# Antibody Fv variants against mouse cadherin-3

The target is a cadherin domain of mouse cadherin-3: VPPSKVIEAQEGISIGELVCIYTAQDPDKEDQKISYTISRDPANWLAVDPDSGQITAAGILDREDEQFVKNNVYEVMVLATDSGNPPTTGTGTLLLTLTDINDHGP

The starting Fv, with heavy (HC) and light (LC) chains each numbered sequentially: VH: QVQLQESGPGLVKPSQTLSLTCSFSGFSLSANLMAVGWIRQPSGKGLEWLAHIYWNDNTGYNPSLKSRLTISKDTSKNQVSLKITSVTAADTAVYFCAHSRLPSLRFYYWGQGTLVTVSS VL: DIQMTQSTSSLSASVGDRVTITCRASQSIDKLVNWYQQKPGKAVKLLIYYASRLQSGVPSRFSGSGSGTDYTLTISSLQQEDFATYFCQQFLLLPTTFGQGTKLEIK

Structure prediction before any mutation:
């Protein structure tokens, strides 16, 4: 079962910049390959690398977008599929707490 | 079969603007998460990433060169252009364009490169 | 910026040899590294991504490994077509950066 994670992410980071690295790797099975996809990203703000779990911004994160953000949290679902026979797919939750870029700006 | 090809002026004088064009086929820069990037290699040196342009019209620039770089695209012609202003001898290099995709910034397919020499 | 260092600029080897090329990052990069092959007059070719994953169409004699700051590319039995320059690239943070290259030459 993939883990759930809570992380902080600055709103307004540039497209292509790192948000986090999401892993469902079992440390006891270090040779196990895991494939990642995003199953729920309603604002289309994120992209995931299927091999590494690297998540980057693909849109402009906006903590004031009340359609997608509640209590400064943006909820994302990630699917992790192992290399078993048959493969097993699980869903993990990623909760992004969006922080204000409030350092000398307007 | 993805293919990219660079074209450029060959020789540019100091202080002028260097303009490069990447023509490509086998993919669409309008497809989700697609990017085209520019990388250069000065003679006898390593590779230096310059810029990306993304499917959603956003751009990324190497901060060390950002004030001099402009990347643009024409999706109807399958072309990406790079301009470098105020060139010096340090801009002499082979210039490559390459197909990429977020988030990995893997450069899956490259052009063969075009040599640009900055000389008086 | 994350600096990638390939401490060996040139390496001589014979066909059939096992060859290891190294790359060091100035900080931990969590295996977010790719390896490329460059031959004169030819397009650069992606060999290895995410430290150890083989790109489609690349012969299985190529392999990659490493963690933290230290990464290697290995060619298990060198072939004539493998004489080229090899570059590592980190893609953890922008700007993405490359090593200086290691030229593999015929002994």
């Amino acid at each position: 079962v993939p883990p759930s994670k809570v992380i902080e992410a600055q709103e307004g980071i540039s497209i292509g910049e790192l948000v986090c690295i999401y892993t469902a790797q079992d440390p006891d099975k270090e040779d196990q390959k895991i494939s990642y996809t995003i199953s729920r990203d309603p604002a289309n703000w994120l992209a995931v690398d299927p091999d590494s779990g690297q998540i980057t911004a693909a849109g402009i994160l906006d903590r004031e977008d009340e359609q997608f953000v509640k209590n400064n949290v943006y909820e994302v679902m990630v699917l992790a599929t192992d290399s078993g026979n048959p493969p097993t797919t699980g869903t993990g939750t990623l909760l992004l707490t969006l922080t204000d870029i409030n350092d000398h700006g307007p | 079969q993805v293919q990219l090809q660079e074209s450029g002026p060959g020789l540019v004088k100091p202080s002028q603007t260097l303009s490069l064009t990447c023509s490509f086929s086998g993919f669409s820069l309008s497809a989700n998460l697609m990017a085209v990037g520019w990388i250069r290699q000065p003679s006898g040196k390593g590779l230096e990433w310059l810029a990306h342009i993304y499917w959603n019209d956003n751009t990324g620039y190497n901060p060390s060169l950002k004030s001099r770089l402009t990347i643009s695209k024409d999706t109807s012609k399958n072309q990406v252009s790079l301009k470098i202003t105020s060139v010096t001898a340090a801009d002499t290099a082979v210039y490559f364009c390459a197909h990429s995709r977020l988030p990995s910034l893997r450069f899956y397919y490259w052009g063969q490169g075009t040599l640009v020499t900055v000389s008086s | 910026d994350i600096q990638m260092t390939q401490s060996t600029s040139s390496l001589s080897a014979s066909v059939g040899d096992r060859v290891t090329i190294t790359c060091r990052a100035s900080q931990s990069i969590d295996k977010l590294v790719n390896w490329y092959q460059q031959k004169p007059g030819k397009a650069v070719k992606l060999l290895i991504y995410y430290a150890s994953r083989l790109q489609s169409g690349v012969p299985s004699r190529f392999s990659g490994s490493g963690s933290g700051t230290d990464y290697t590319l290995t060619i298990s039995s060198l072939q004539q077509e493998d004489f080229a320059t090899y570059f590592c690239q980190q893609f953890l943070l922008l700007p993405t950066t490359f090593g200086q290259g290691t030229k593999l030459e015929i002994k």

All structures and outcomes here come from computational prediction, and none has been measured.

## 1. HC Trp55 to Asn

HC Trp55, in CDR-H2, rests against Ala58 in a target loop. The predicted consequence of changing it to Asn is weaker binding, so the starting design remains the incumbent, the best so far. The mutant cannot be placed reliably, but a small amide is probably a poor substitute for the broad indole against alanine.

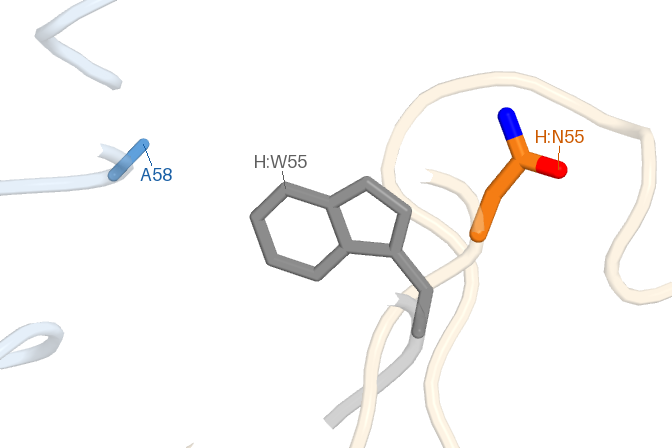
HC Trp55 to Asn beside target Ala58, with the old side chain gray, the new one orange and the target blue. In every panel, a dashed line is a polar contact in that particular model; only those that persist from model to model count as bonds in the text.

## 2. LC Tyr50 to Leu

LC Tyr50, in CDR-L2, lies against the target's Asp51 and Ser52. Changing it to Leu leaves the Fv a weaker binder in the prediction. No trustworthy pose emerges, though a flat ring with a hydroxyl plausibly suits this polar loop better than a branched hydrocarbon.

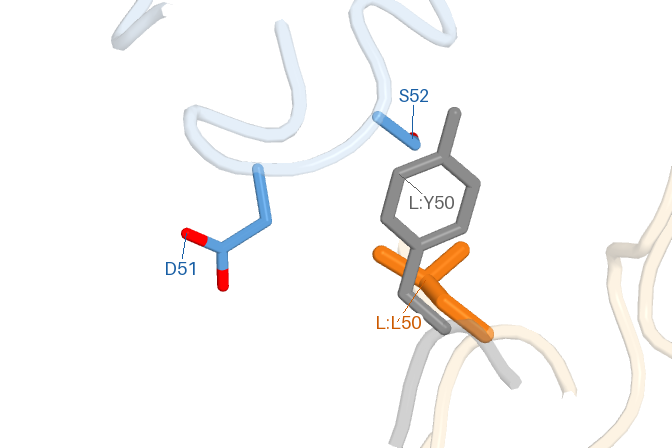
LC Tyr50 to Leu, with target Asp51 and Ser52.

## 3. LC Tyr50 to Arg

The same tyrosine becomes Arg, replacing the ring on target Asp51 and Ser52 with a positive charge. Per the model, this probably impairs recognition. The new contacts are uncertain, but taken with the Leu result, it suggests that neither hydrophobicity nor complementary charge replaces the ring's packing.

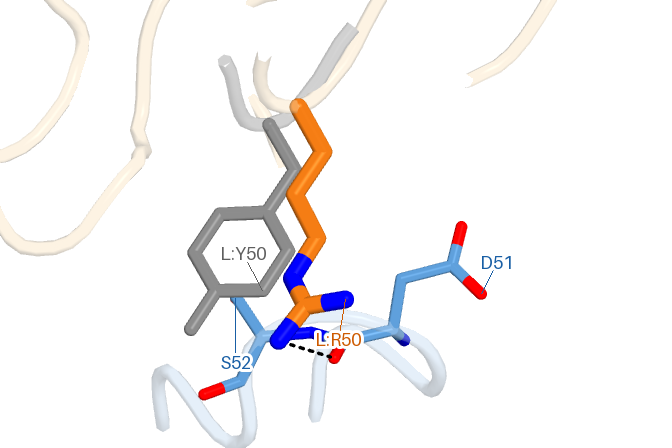
LC Tyr50 to Arg, with target Asp51 and Ser52.

## 4. HC Pro103 to Asn

HC Pro103, in CDR-H3, sits on the target's strand residues Ala47, Val48, Asp49 and Thr56. With Asn there, the complex is predicted to be less tight than the incumbent's, and its geometry is unresolved. Proline offers a compact packing surface and a constrained backbone, and losing either could matter.

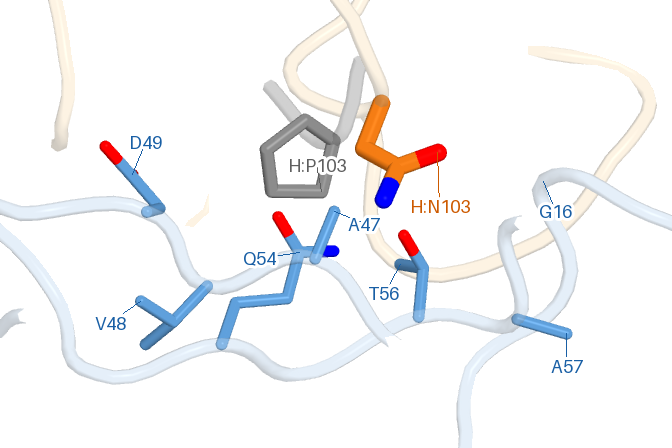
HC Pro103 to Asn, overlaid on the earlier design's pose, near target Ala47, Val48, Asp49 and Thr56.

## 5. HC Pro103 to Asp

Now Asp replaces the proline on that same strand patch. Set against the incumbent, this mutant is a weaker predicted binder. There is no dependable structure to inspect, but besides giving up the ring, it may bring a carboxylate uncomfortably near target Asp49.

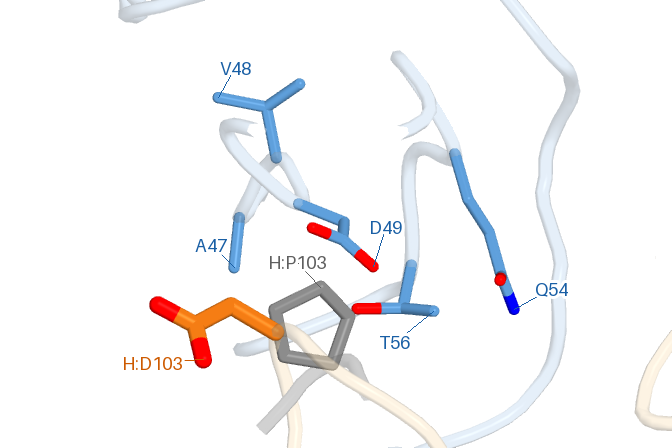
HC Pro103 to Asp, with target Ala47, Val48, Asp49, Gln54 and Thr56.

## 6. HC Asn56 to Phe

HC Asn56, in CDR-H2, hydrogen-bonds to the backbone of target Ala58. With Phe in its place, the Fv is expected to bind less avidly than the incumbent. The model settles on no clear arrangement. A phenyl ring lacks the amide's donor and acceptor, so loss of that bond is a reasonable explanation.

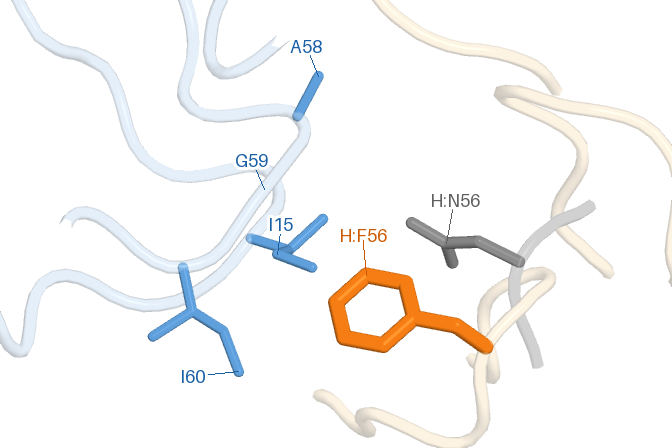
HC Asn56 to Phe, with target Ile15, Ala58, Gly59 and Ile60.

## 7. LC Leu32 to His

LC Leu32, in CDR-L1, leans on Gln54 in a target strand. Changing it to His weakens the computed binding. Where the imidazole ends up is unclear, though it may cover the glutamine's methylenes less well than leucine does.

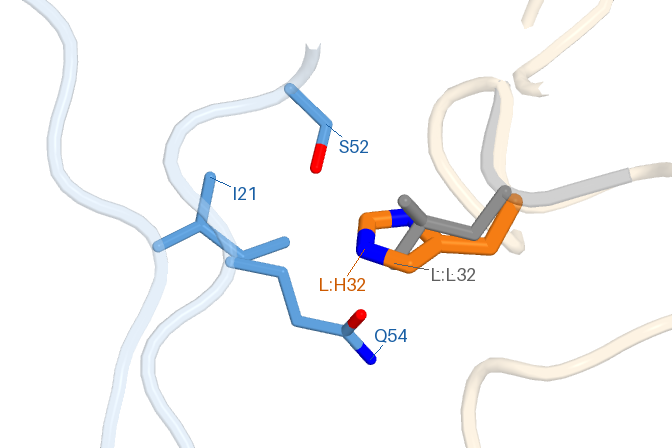
LC Leu32 to His, overlaid on the earlier design's pose, with target Ile21, Ser52 and Gln54.

## 8. LC Asp30 to Glu and LC Leu32 to Lys

Two CDR-L1 residues change together: LC Asp30, which touches target Ile21, lengthens to Glu, and LC Leu32, on target Gln54, becomes Lys. The pair leaves the Fv a poorer predicted binder, with no reliable pose. That fits a preference for a nonpolar residue at LC position 32, but the Glu may share the cost.

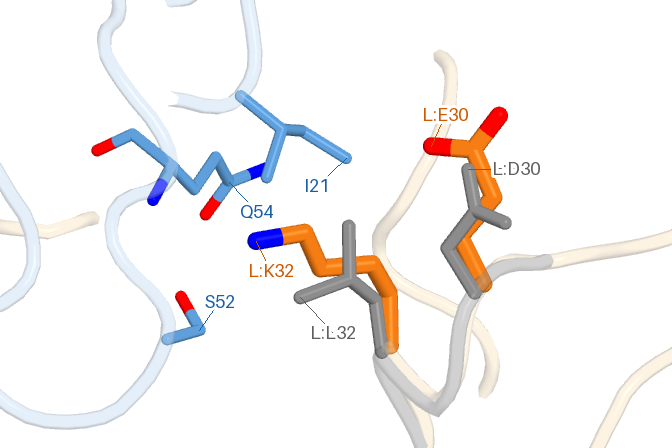
LC Asp30 to Glu and LC Leu32 to Lys, overlaid on the earlier design's pose, with target Ile21, Ser52 and Gln54.

## 9. LC Tyr49 to His and LC Arg53 to Leu

The framework residue LC Tyr49 contacts target Asp51. LC Arg53, in CDR-L2, forms a salt bridge with that aspartate but also presses against the like-charged target Lys33. Per the model, changing them to His and Leu probably enhances recognition, and this mutant becomes the incumbent.

LC Leu53 still packs against Asp51, LC His49 only grazes it, and LC Leu92 picks up target Leu18. Relief of the repulsion with Lys33 may outweigh the lost salt bridge, although the two changes cannot be credited separately.

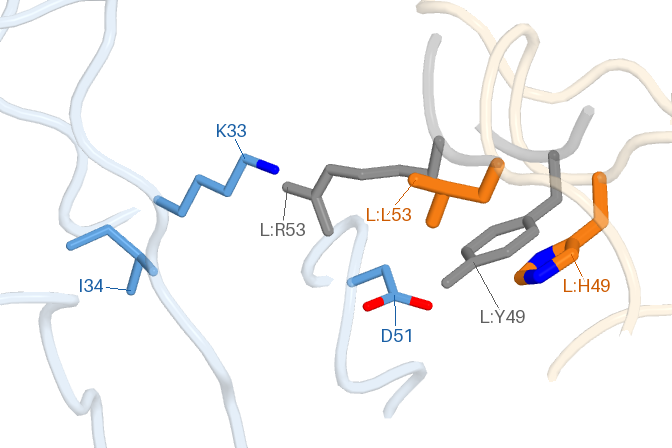
LC Tyr49 to His and LC Arg53 to Leu, with target Lys33, Ile34 and Asp51.

## 10. HC Leu33 to Arg

HC Leu33, in CDR-H1, makes a nonpolar contact with target Ala47. With Arg there, the modelled complex is far less tight than the incumbent's. No credible pose results, and the likely difficulty is fitting a long, charged side chain against a methyl group that offers it no compensation.

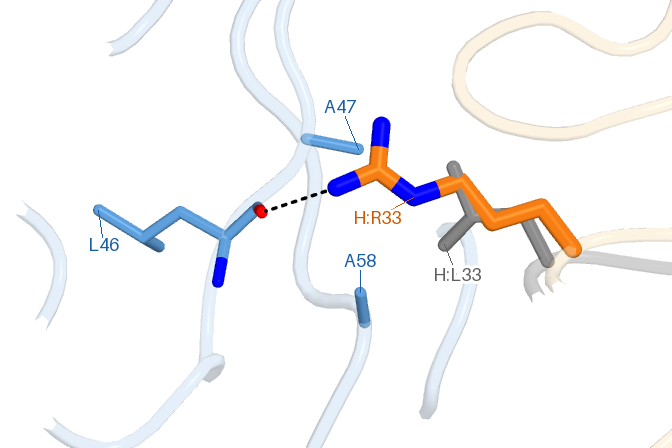
HC Leu33 to Arg, with target Leu46, Ala47 and Ala58.

## 11. HC Pro103 to Trp

HC Pro103, the contact with target Ala47, Val48, Asp49 and Thr56, becomes a large aromatic. Compared with the incumbent, the Trp mutant is predicted to be a much weaker binder. Its placement is uncertain, but alongside Asn and Asp it suggests that proline's particular shape matters more than hydrophobic area.

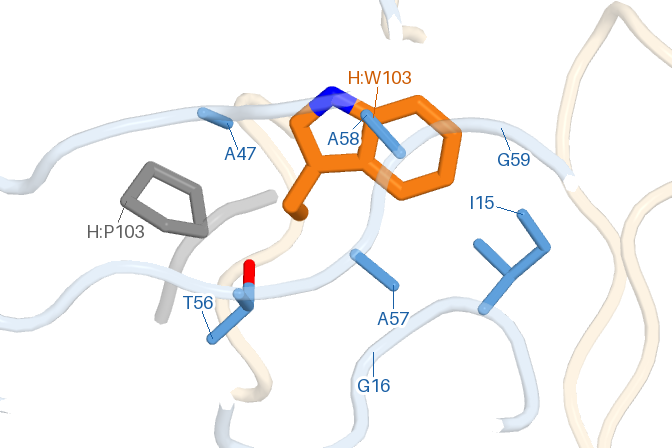
HC Pro103 to Trp, overlaid on the earlier design's pose, near target Gly16, Ala47, Thr56 and Ala58.

## 12. HC Asn58 to Gly

HC Asn58, in CDR-H2, lies against Ile15 in a target loop. With Gly there, the Fv is expected to bind more avidly than the incumbent, and the change is carried forward. The glycine hardly reaches Ile15, so added contact does not explain the gain. Removing an amide from a hydrophobic surface may help, as may greater backbone freedom.

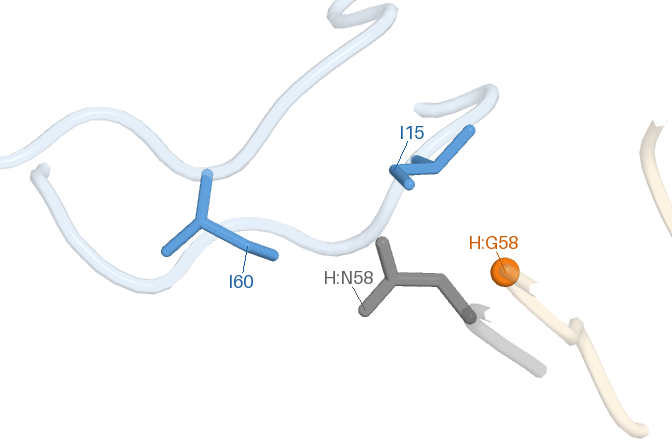
HC Asn58 to Gly, with target Ile15 and Ile60.

## 13. LC Leu53 to Phe and LC Leu92 to Ile

LC Leu53 touches target Asp51, while LC Leu92, in CDR-L3, touches target Leu18. The predicted consequence of changing them to Phe and Ile is weaker binding, and neither is kept.

LC Phe53 contacts target Lys33 as well as Asp51, whereas LC Ile92 only brushes target Leu18 and Ile21, and LC Leu93 loses Leu18. HC Tyr54 gains target Gly16, and LC His49 hydrogen-bonds to Asp51. Poorer cover of Leu18 may outweigh these additions, though either change could be responsible.

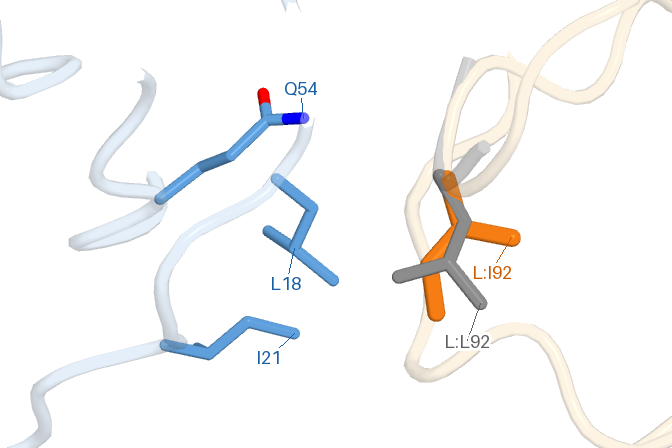
LC Leu92 to Ile, with target Leu18, Ile21 and Gln54.

## 14. HC Pro103 to Trp, with HC Gly58 present

Trp again replaces the proline on target Ala47, Val48, Asp49 and Thr56, now in the incumbent carrying HC Gly58. It leaves the Fv a far weaker predicted binder.

This time there is a pose to read. The indole keeps Ala47, Val48 and Asp49 but trades Thr56 for target Pro50. HC Arg106 gains a salt bridge to target Asp51, while LC Leu93 comes off target Leu18. The bulk probably disturbs how the Fv sits, with effects reaching the light chain.

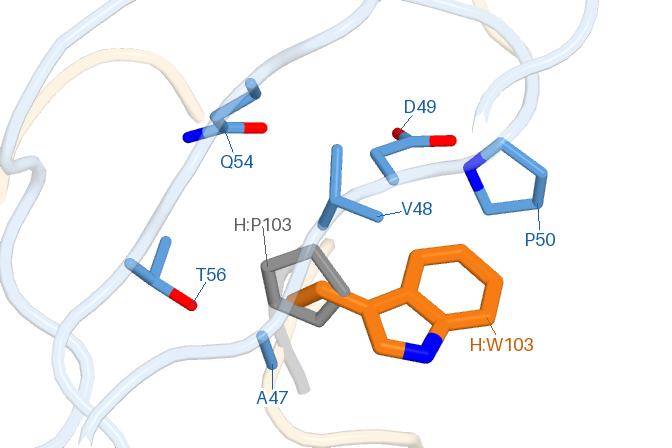
HC Pro103 to Trp, with target Ala47, Val48, Asp49, Pro50, Gln54 and Thr56.

## 15. LC Leu92 to Tyr

LC Leu92, against target Leu18, now changes alone. According to the model, Tyr here probably impairs recognition. The ring still contacts Leu18, but neighbouring LC Leu93 no longer does. The Ile-containing mutant shows the same loss, suggesting that leucine at LC position 92 lets both side chains reach Leu18.

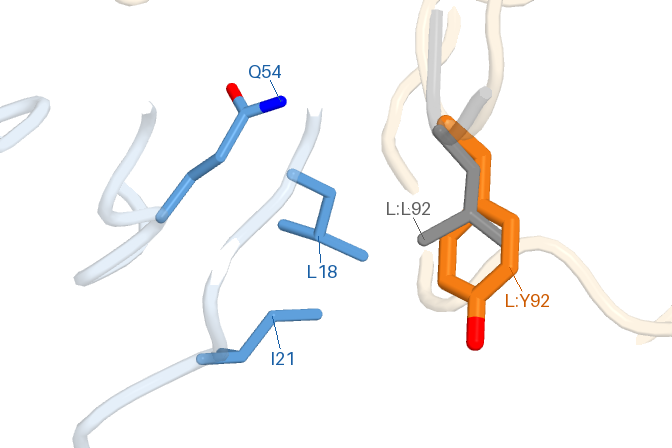
LC Leu92 to Tyr, with target Leu18, Ile21 and Gln54.

## 16. HC Leu102 to Lys

HC Leu102, in CDR-H3, touches target Gly16 in the starting design but rests on target Ala58 in the incumbent. The Lys mutant is predicted to bind far less tightly, and cannot be positioned with confidence. Burying a charge on this nonpolar surface is the likely penalty, much as with Arg at HC position 33.

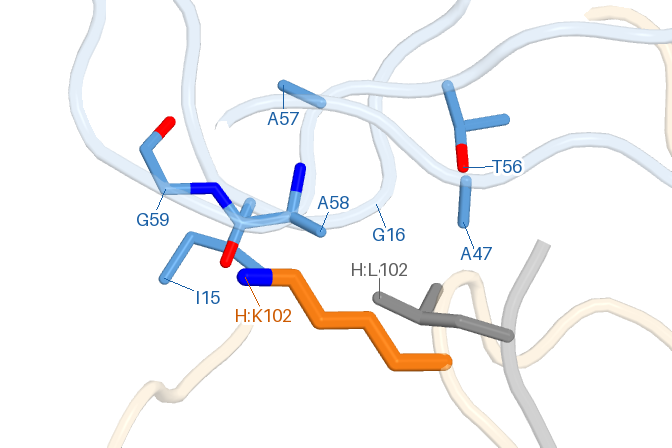
HC Leu102 to Lys, overlaid on the earlier design's pose, near target Ile15, Gly16, Ala47 and Ala58.

## 17. HC Leu105 to Gln

HC Leu105, also in CDR-H3, has no consistent contact with the target. Set against the incumbent, the Gln mutant is a stronger predicted binder and takes its place. The glutamine just skims target Gly16, and LC Leu94 recovers the Gly16 contact it has in the starting design. The benefit is probably indirect, perhaps through better seating of CDR-L3.

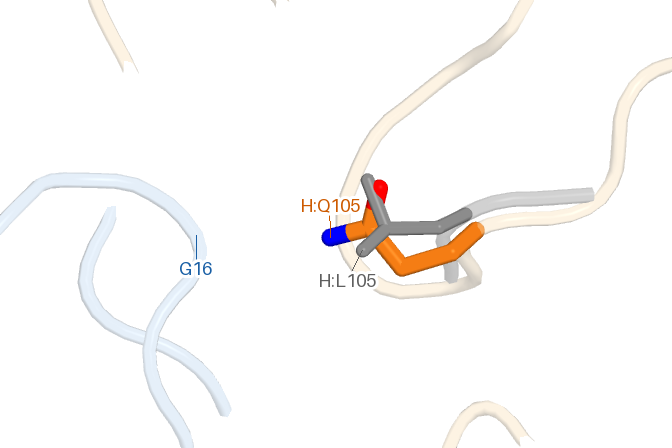
HC Leu105 to Gln, with target Gly16.

## 18. LC Phe91 to Ala

LC Phe91, in CDR-L3, both packs against target Gln54 and hydrogen-bonds to it through the main chain. With Ala there, the Fv is expected to bind more avidly than the incumbent, and the change is kept.

The packing goes, the backbone bond survives, and LC His49 gains a hydrogen bond to target Asp51. The ring appears dispensable, and removing it may let the light chain settle better against the Asp51 loop.

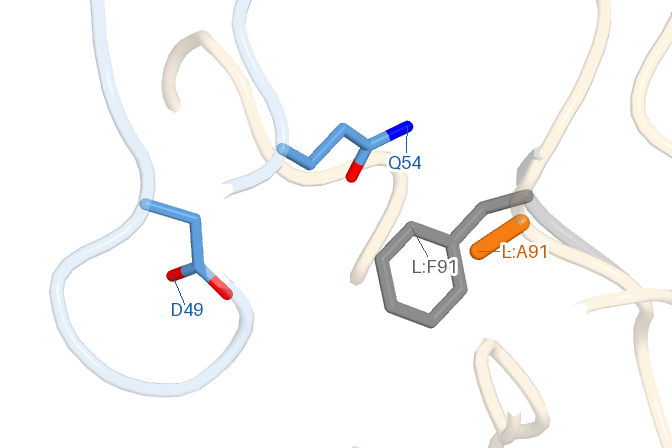
LC Phe91 to Ala, with target Asp49 and Gln54.

## The best design and what the target wants

Mutant 18 ranks highest, far above the start in predicted binding. It carries HC Asn58 to Gly, HC Leu105 to Gln, LC Tyr49 to His, LC Arg53 to Leu and LC Phe91 to Ala.

Its sequence is: VH: QVQLQESGPGLVKPSQTLSLTCSFSGFSLSANLMAVGWIRQPSGKGLEWLAHIYWNDGTGYNPSLKSRLTISKDTSKNQVSLKITSVTAADTAVYFCAHSRLPSQRFYYWGQGTLVTVSS VL: DIQMTQSTSSLSASVGDRVTITCRASQSIDKLVNWYQQKPGKAVKLLIHYASLLQSGVPSRFSGSGSGTDYTLTISSLQQEDFATYFCQQALLLPTTFGQGTKLEIK

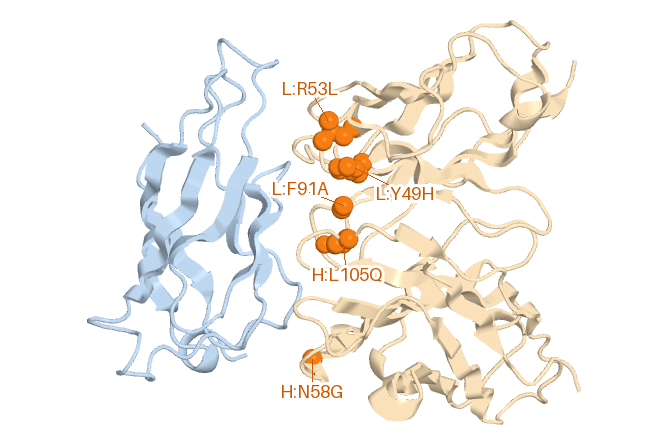
The final complex, with the target pale blue, the Fv pale orange and side chains that differ from the start as orange spheres.

On the heavy chain, the predictions favor well-fitted nonpolar packing: HC Pro103 on the target's Ala47, Val48, Asp49 and Thr56, HC Leu33 on Ala47, and HC Trp55 and HC Leu102 on target Ala58. Polar contacts complete this patch, with HC Asn56 bonding to the Ala58 backbone and HC Arg106, never varied here, pairing with Asp49.

On the light chain, they favor the ring of LC Tyr50 over target Asp51 and Ser52, accompanied by the pair LC His49 and LC Leu53. Target Gln54 is best served by the aliphatic LC Leu32 and the backbone of a small LC Ala91. LC Leu92 and LC Leu93 together cover target Leu18, with LC Leu94 on target Gly16. Where contact is marginal, Gly is preferred at HC position 58 and Gln at HC position 105.

The predictions weigh most heavily against positive charge at HC positions 33 and 102 and a bulky aromatic at HC position 103. They also disfavor polar replacements for HC Trp55, HC Pro103 or LC Leu32, nonaromatic ones for LC Tyr50, Phe in place of HC Asn56, and changes that draw LC Leu93 away from target Leu18.